# Minibinder variants against RatA

The target is the ribosome-associated toxin RatA of the RatAB toxin-antitoxin module, from Gammaproteobacteria.

Target sequence: MNILKRSALVPYTSRQMFELVNGIEDYPRFLPWCHSSKIISRTEEEVVAELEINWKGIHKSFTTRNRLYPYERMTIELINGPLKHMEGIWQFQPLDTHACKVLLDLEFEFAGGFIDRLFQPVFQHIANTLVDAFCKRATELYGHE

Starting binder: MREIIRVLLIVKDSSGKIDPHEFYSYGSGYTLKQVIRLLKAFVKHEYANDGSAQILSLKVIYDDGTEEILRNI

Structure prediction before any mutation:
């Protein structure tokens, strides 16, 4: 069982950061590990999406179900993919009118076997850098407001 | 120009408890002044029911491996 907890403070609103993270269609534009994203279904309360990783010799697909609680949190649940288990939560806590705290809590377990040995360090790196990647993208999109 | 990639904030609450907080910050455009402003907003929010909470120190880690330690902020 692997557990990741990361947080960041950003000079952007919780709505801005929630909408950025929920913009799964845009992930291939700025996440170097993400080759493609496909929205399978989207409602006001839930997004089911498929992400294709093609990076550092790894080519794997993930299907996730995200439950949405605008603009304060969303949960992540793995439906199908190369992990035994993955679930998580993004939280976006307002600090003041123009700033928020972004938190990611992620829990995951690899399926095992020798083939997963090639995948594990790549996925761990992706997970470790995920918050930083979205904070960088926020600067690109929102800049100095 | 070096960029701030991580900060370690040490807060002392009114009971004397030492609370460490670690934040990841990545990308251009974050000045030390902006980071300090965000950290102060965080402390005001997180310790809203503890008006005597104090920032003891801030360690700032840059992408080139250098560090700064600030006190009295």
């Amino acid at each position: 069982m692997n557990i990741l907890k990361r947080s960041a403070l950003v000079p952007y609103t919780s709505r801005q950061m929630f909408e950025l993270v929920n913009g799964i269609e845009d992930y291939p534009r700025f996440l170097p590990w993400c080759h493609s994203s496909k929205i399978i279904s989207r409602t006001e309360e839930e997004v089911v999406a498929e992400l294709e990783i093609n990076w550092k010799g790894i080519h794997k697909s993930f299907t996730t179900r995200n439950r949405l609680y605008p603009y304060e949190r969303m949960t992540i649940e793995l439906i199908n993919g190369p992990l035994k288990h993955m679930e998580g939560i993004w939280q976006f806590q307002p600090l003041d009118t123009h700033a928020c705290k972004v938190l990611l809590d992620l829990e995951f377990e690899f399926a095992g076997g020798f083939i997963d040995r090639l995948f594990q360090p790549v996925f761990q790196h992706i997970a470790n850098t995920l918050v930083d990647a979205f904070c960088k993208r926020a600067t690109e999109l929102y800049g100095h407001e | 120009m070096r960029e701030i990639i991580r900060v370690l904030l040490i807060v002392k609450d009114s009971s004397g408890k030492i609370d460490p907080h670690e934040f990841y910050s990545y990308g251009s455009g974050y000045t030390l002044k902006q980071v300090i402003r965000l950290l102060k907003a965080f402390v005001k929010h997180e310790y809203a029911n503890d008006g005597s909470a104090q920032i003891l120190s801030l360690k700032v880690i840059y992408d080139d491996g250098t560090e700064e330690i600030l006190r009295n902020i």

Every structure and every effect on binding described here is computed rather than measured.

## Design 1: Y30→M and F42→R

Binder loop residue Y30 rests on target P11, while F42, in helix 1, meets target L9, L95 and K101. Together, the replacements are predicted to worsen binding greatly. No reliable pose emerges, and neither change can be blamed alone. The start remains the parent.

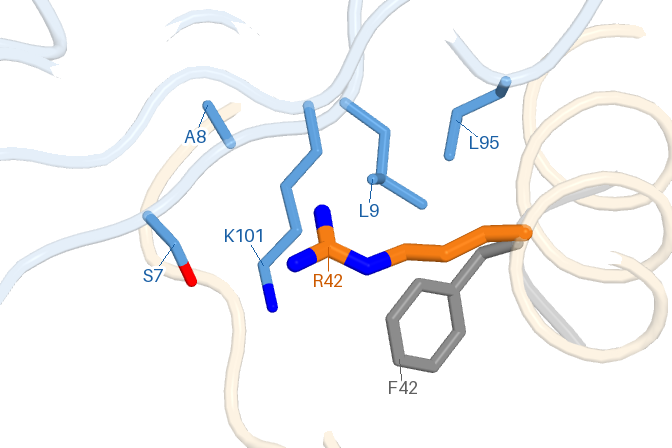
F42→R laid onto the parent's pose, with the old side chain gray, the new one orange and target S7, A8, L9, L95 and K101 blue. Each close-up shows one of several predicted models, with close polar atoms joined by dashes; only those that persist from model to model count as bonds in the text.

## Design 2: F42→G

This replacement removes the ring that contacts target L9, L95 and K101. When it is applied, modelled binding weakens sharply. The binder cannot be placed reliably, probably because glycine gives up hydrophobic contact and loosens the helix.

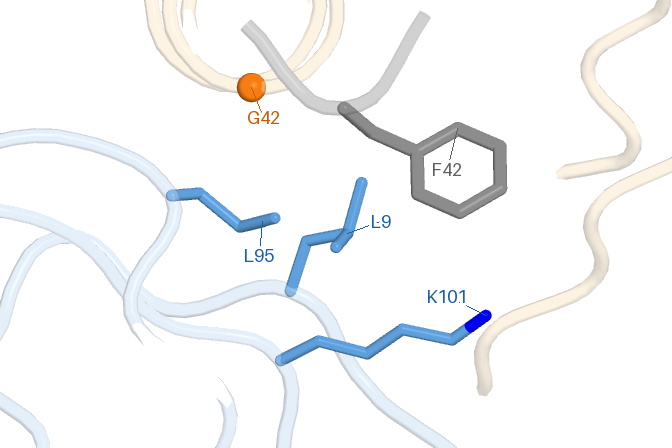
F42→G beside target L9, L95 and K101.

## Design 3: H45→K

H45, in helix 1, hydrogen-bonds to the target's P94 backbone and lies against L95. Versus the parent, this variant is predicted to bind more strongly, and it becomes the parent. K45 only grazes those residues. Binder S28 gains a backbone hydrogen bond to target H144, while binder R37 loses its salt bridge to target D96. These contacts do not clearly explain the gain.

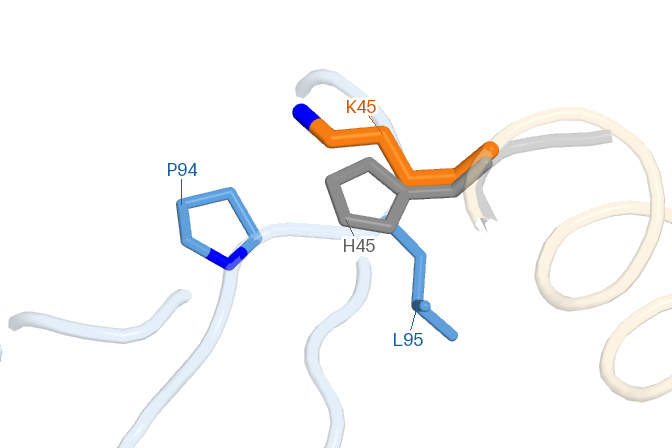
H45→K beside target P94 and L95.

## Design 4: E22→T and L38→Y

E22, in strand 2, makes a backbone hydrogen bond to target S7; L38, in helix 1, covers target L9, V10 and P11. If the binder takes on both replacements, its predicted engagement is severely impaired. Its placement becomes uncertain. Tyrosine may be too bulky here, but its effect is not isolated.

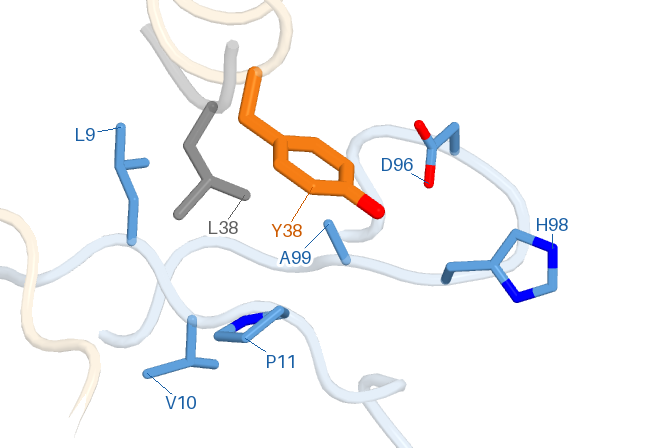
L38→Y near target L9, V10 and P11.

## Design 5: L39→V and A41→L

In helix 1, L39 contacts target L9, and A41 scarcely reaches target L95 and D96. Against the parent, the pair computes as better, and both are carried forward. V39 retreats from L9, while L41 settles against L95 and D96, plausibly filling space that alanine leaves empty, though the credit cannot be divided. Binder Y24 gains a hydrogen bond to target R6, the S28 backbone switches from target H144 to T139, and binder F23 loses target K101.

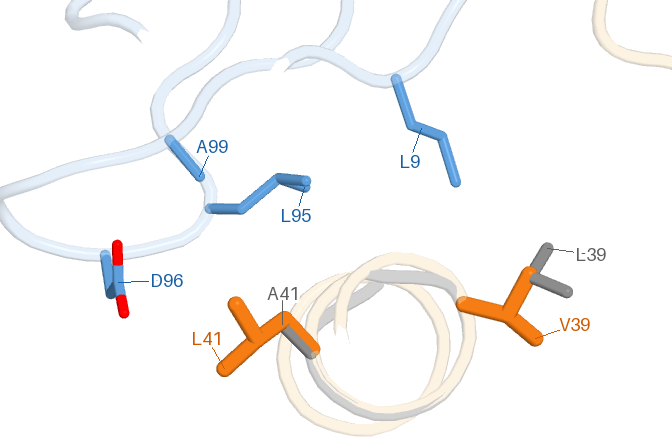
A41→L and L39→V near target L9, L95 and D96.

## Design 6: V39→F

V39 only brushes target L9. The predicted consequence of phenylalanine here is much worse binding. F39 restores the L9 contact, but binder Y24 loses its hydrogen bond to target R6. The large ring may push the binder out of alignment.

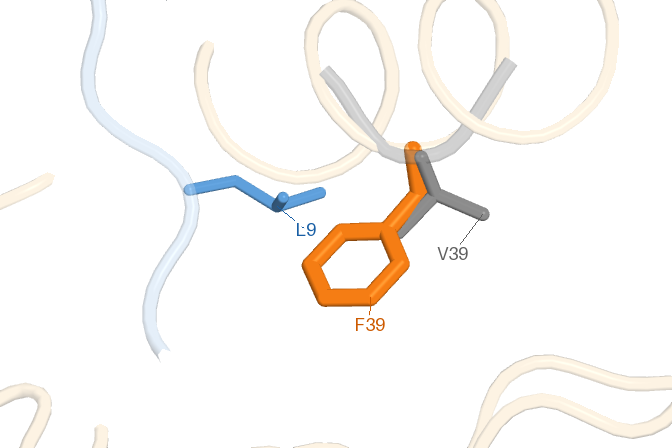
V39→F beside target L9.

## Design 7: Y30→F and L38→A

Y30 touches target P11, and L38 spans target L9 to P11. With both replaced, binding is expected to weaken greatly. No dependable complex forms. Losing leucine's hydrophobic bulk is a plausible cause, although the missing tyrosine hydroxyl could also matter.

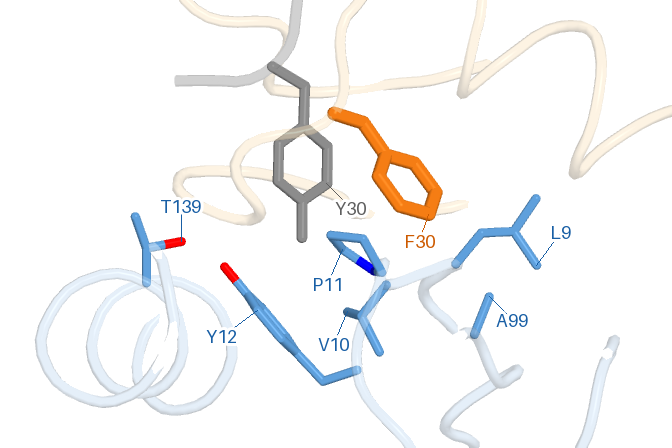
Y30→F near target L9, V10, P11 and Y12.

## Design 8: E22→N and F23→W

E22 bonds through its backbone to target S7, and neighboring F23 lies along target S7, A8 and L9. This variant is predicted to be a far weaker binder than the parent. W23 keeps those contacts and hydrogen-bonds to S7, but N22 disengages, and binder Y24 loses its hydrogen bonds to target R6 and S7. Disrupted strand pairing, from either replacement, is a likely cause.

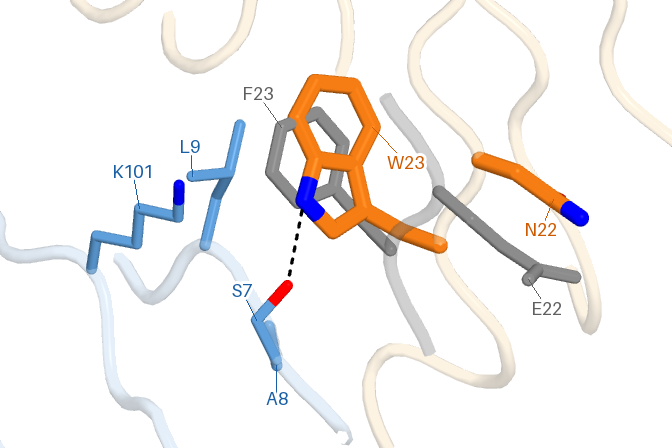
F23→W and E22→N near target S7, A8 and L9.

## Design 9: F23→I

The F23 ring spans target S7, A8 and L9. If isoleucine takes its place, modelled engagement is badly impaired. I23 reaches only A8 and L9, and binder Y24 loses its hydrogen bond to target R6. A shorter, branched side chain apparently covers this strand less well.

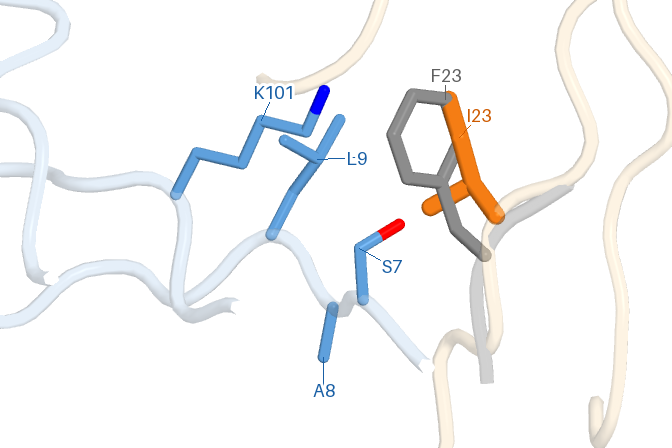
F23→I near target S7, A8 and L9.

## Design 10: L38→R

L38 sits on the target's nonpolar L9, V10 and P11. Arginine computes as far worse than the parent's leucine. R38 keeps those contacts, and both it and binder R37 form salt bridges with target E145, while binder S28 loses its bond to target T139. The ion pairs probably cannot repay the cost of placing charge on a hydrophobic patch.

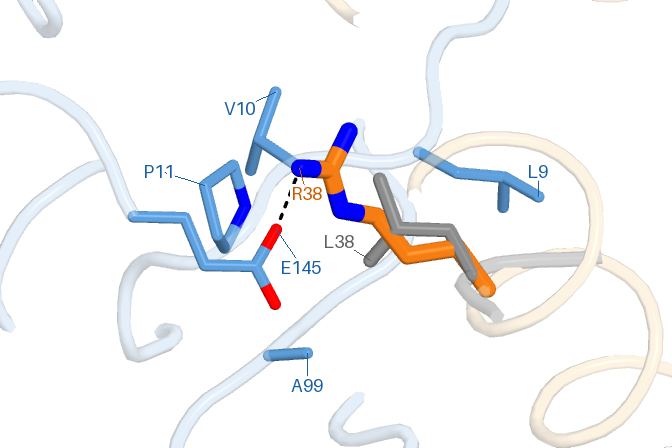
L38→R near target L9, V10, P11 and E145.

## Design 11: L41→I

L41 leans on target L95 and D96. With isoleucine, predicted binding roughly holds. I41 meets the same residues, suggesting that either branching pattern fits. The parent keeps leucine.

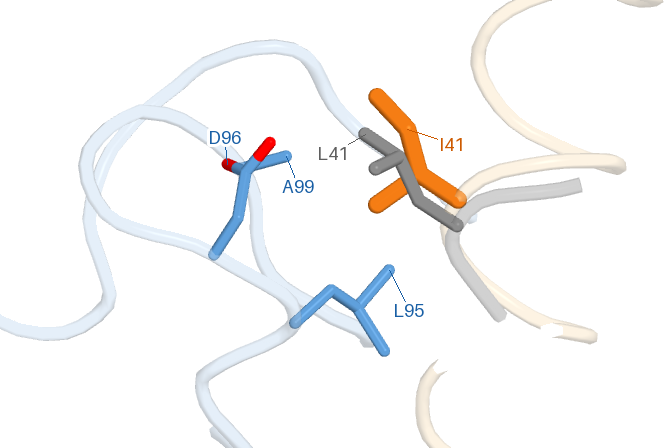
L41→I beside target L95, D96 and A99.

## Design 12: L41→E

Glutamate replaces the leucine lying against target L95 and D96. When this is applied, binding is expected to weaken markedly. E41 retains only L95, and its carboxylate is probably repelled by D96.

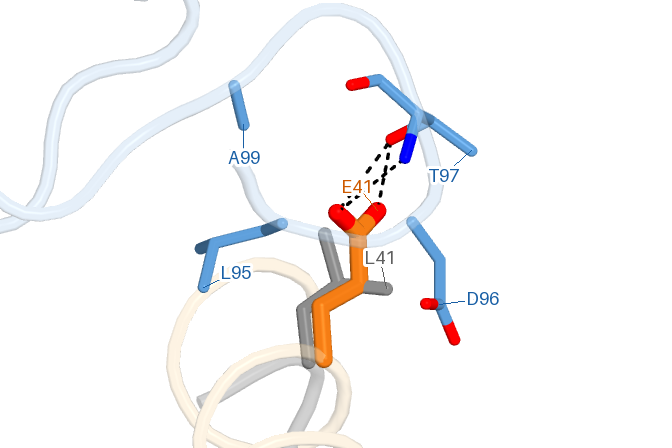
L41→E beside target L95 and D96.

## Design 13: F23→L

F23 covers target S7, A8 and L9. Versus the parent, the leucine variant is predicted to be much the weaker binder. L23 touches only L9, and binder Y24 loses its hydrogen bond to target R6. As with isoleucine, hydrophobicity seems insufficient without the ring's reach.

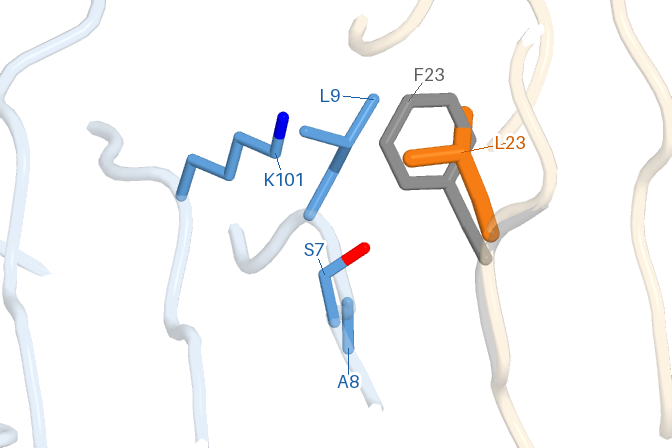
F23→L near target S7, A8 and L9.

## Design 14: R37→V

In the parent, helix residue R37 makes only glancing contact with target D96. If the binder takes on valine, its predicted engagement is largely preserved. V37 has no lasting target contact, so this position probably contributes little. The parent keeps arginine.

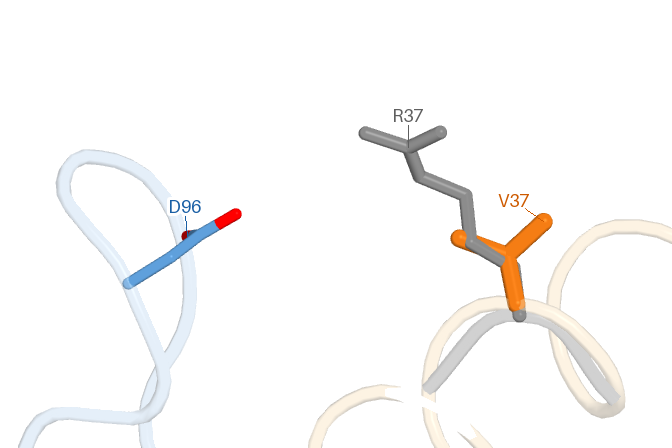
R37→V near target D96.

## Design 15: Y26→K

Loop residue Y26 rests against target D132 and makes a backbone hydrogen bond to it. The lysine variant computes as better and becomes the parent. K26 keeps both contacts, while binder E22 loses its backbone bond to target S7. Positive charge near the aspartate may help, though no salt bridge appears.

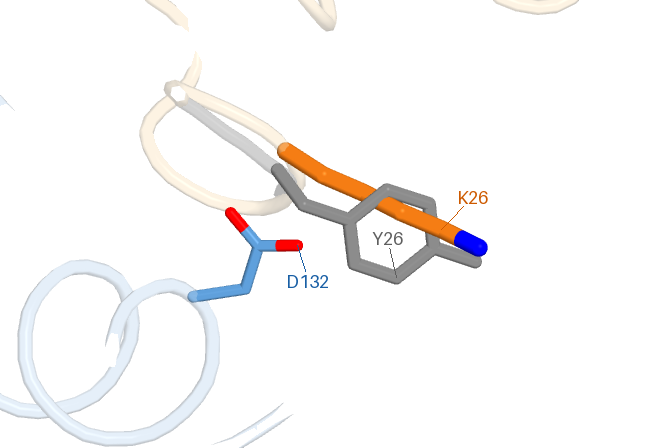
Y26→K beside target D132.

## Design 16: L38→I and F42→H

L38 contacts target L9, V10 and P11; F42 contacts target L9, L95 and K101. The predicted consequence of replacing both is worse binding. I38 additionally reaches L95, while H42 loses it. Binder E22 regains its bond to target S7, Y24 meets target D132, and Y30 hydrogen-bonds to the target's L9 backbone. Histidine's polarity may outweigh these gains, but neither replacement is tested alone.

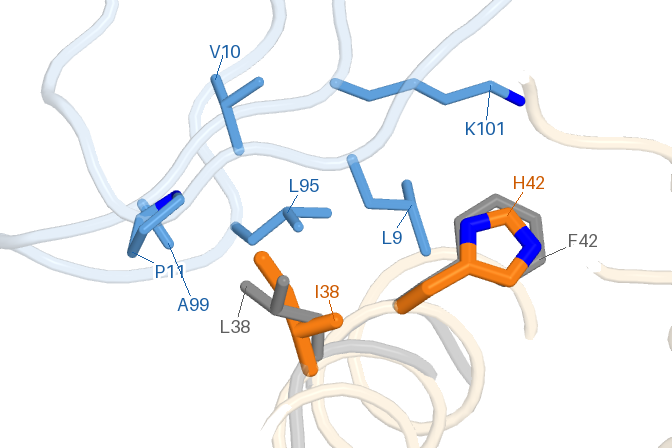
L38→I and F42→H near target L9, V10, P11, L95 and K101.

## Design 17: Q34→T

Q34, in helix 1, has no persistent contact with the target. When threonine is introduced, binding is expected to stay about the same. T34 is likewise unengaged, which probably explains the result. The parent keeps glutamine.

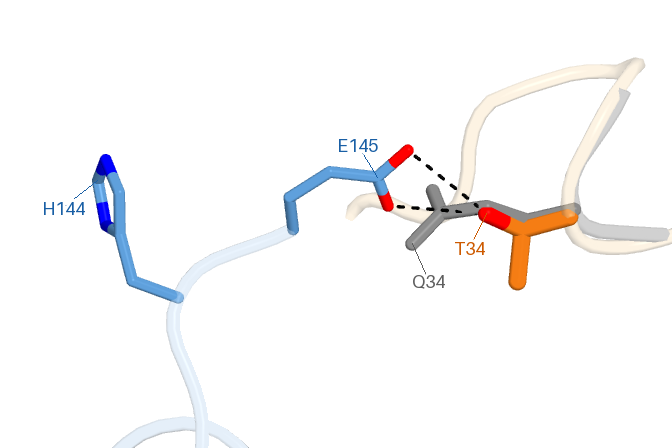
Q34→T with target H144 and E145.

## The resulting binder

Design 15 is the best overall. It carries Y26→K, L39→V, A41→L and H45→K, and is predicted to bind far better than the start, with a confidently modelled interface.

Final sequence: MREIIRVLLIVKDSSGKIDPHEFYSKGSGYTLKQVIRLVKLFVKKEYANDGSAQILSLKVIYDDGTEEILRNI

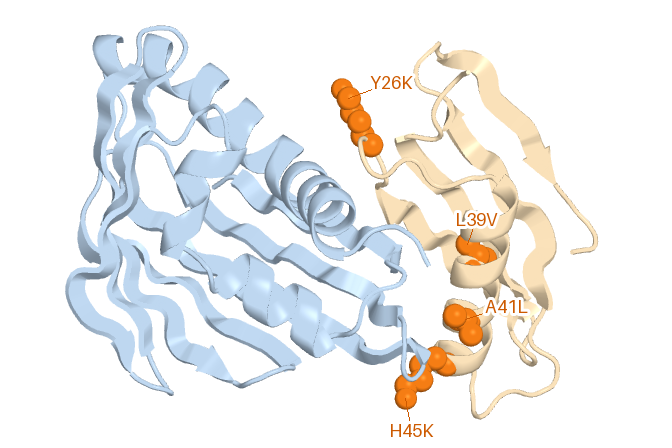
The final complex, with the target pale blue, the binder pale orange and the side chains that differ from the start as orange spheres.

## What RatA wants from a binder

The predictions favor a paired strand beside a closely fitted hydrophobic surface. On the binder's strand, Y24 pairs with the target's S7 backbone and hydrogen-bonds to R6. Position 23 does best with phenylalanine, which covers target S7 to L9.

On the binder's helix, the favored L38 and F42 share target L9 and extend to P11 and L95 respectively. Position 41 suits leucine or isoleucine against target L95 and D96, with a compact valine at 39. Lysine is preferred to the starting residues at 45 and at 26, the latter beside target D132. Binder S28 and Y30 add loop contacts with target T139 and P11, while positions 34 and 37 tolerate the replacements tried.

The predictions disfavor aliphatic side chains at 23, arginine at 38, a bulky ring at 39, an acid at 41 and glycine at 42. Added hydrogen bonds or salt bridges do not rescue the designs that alter this hydrophobic center.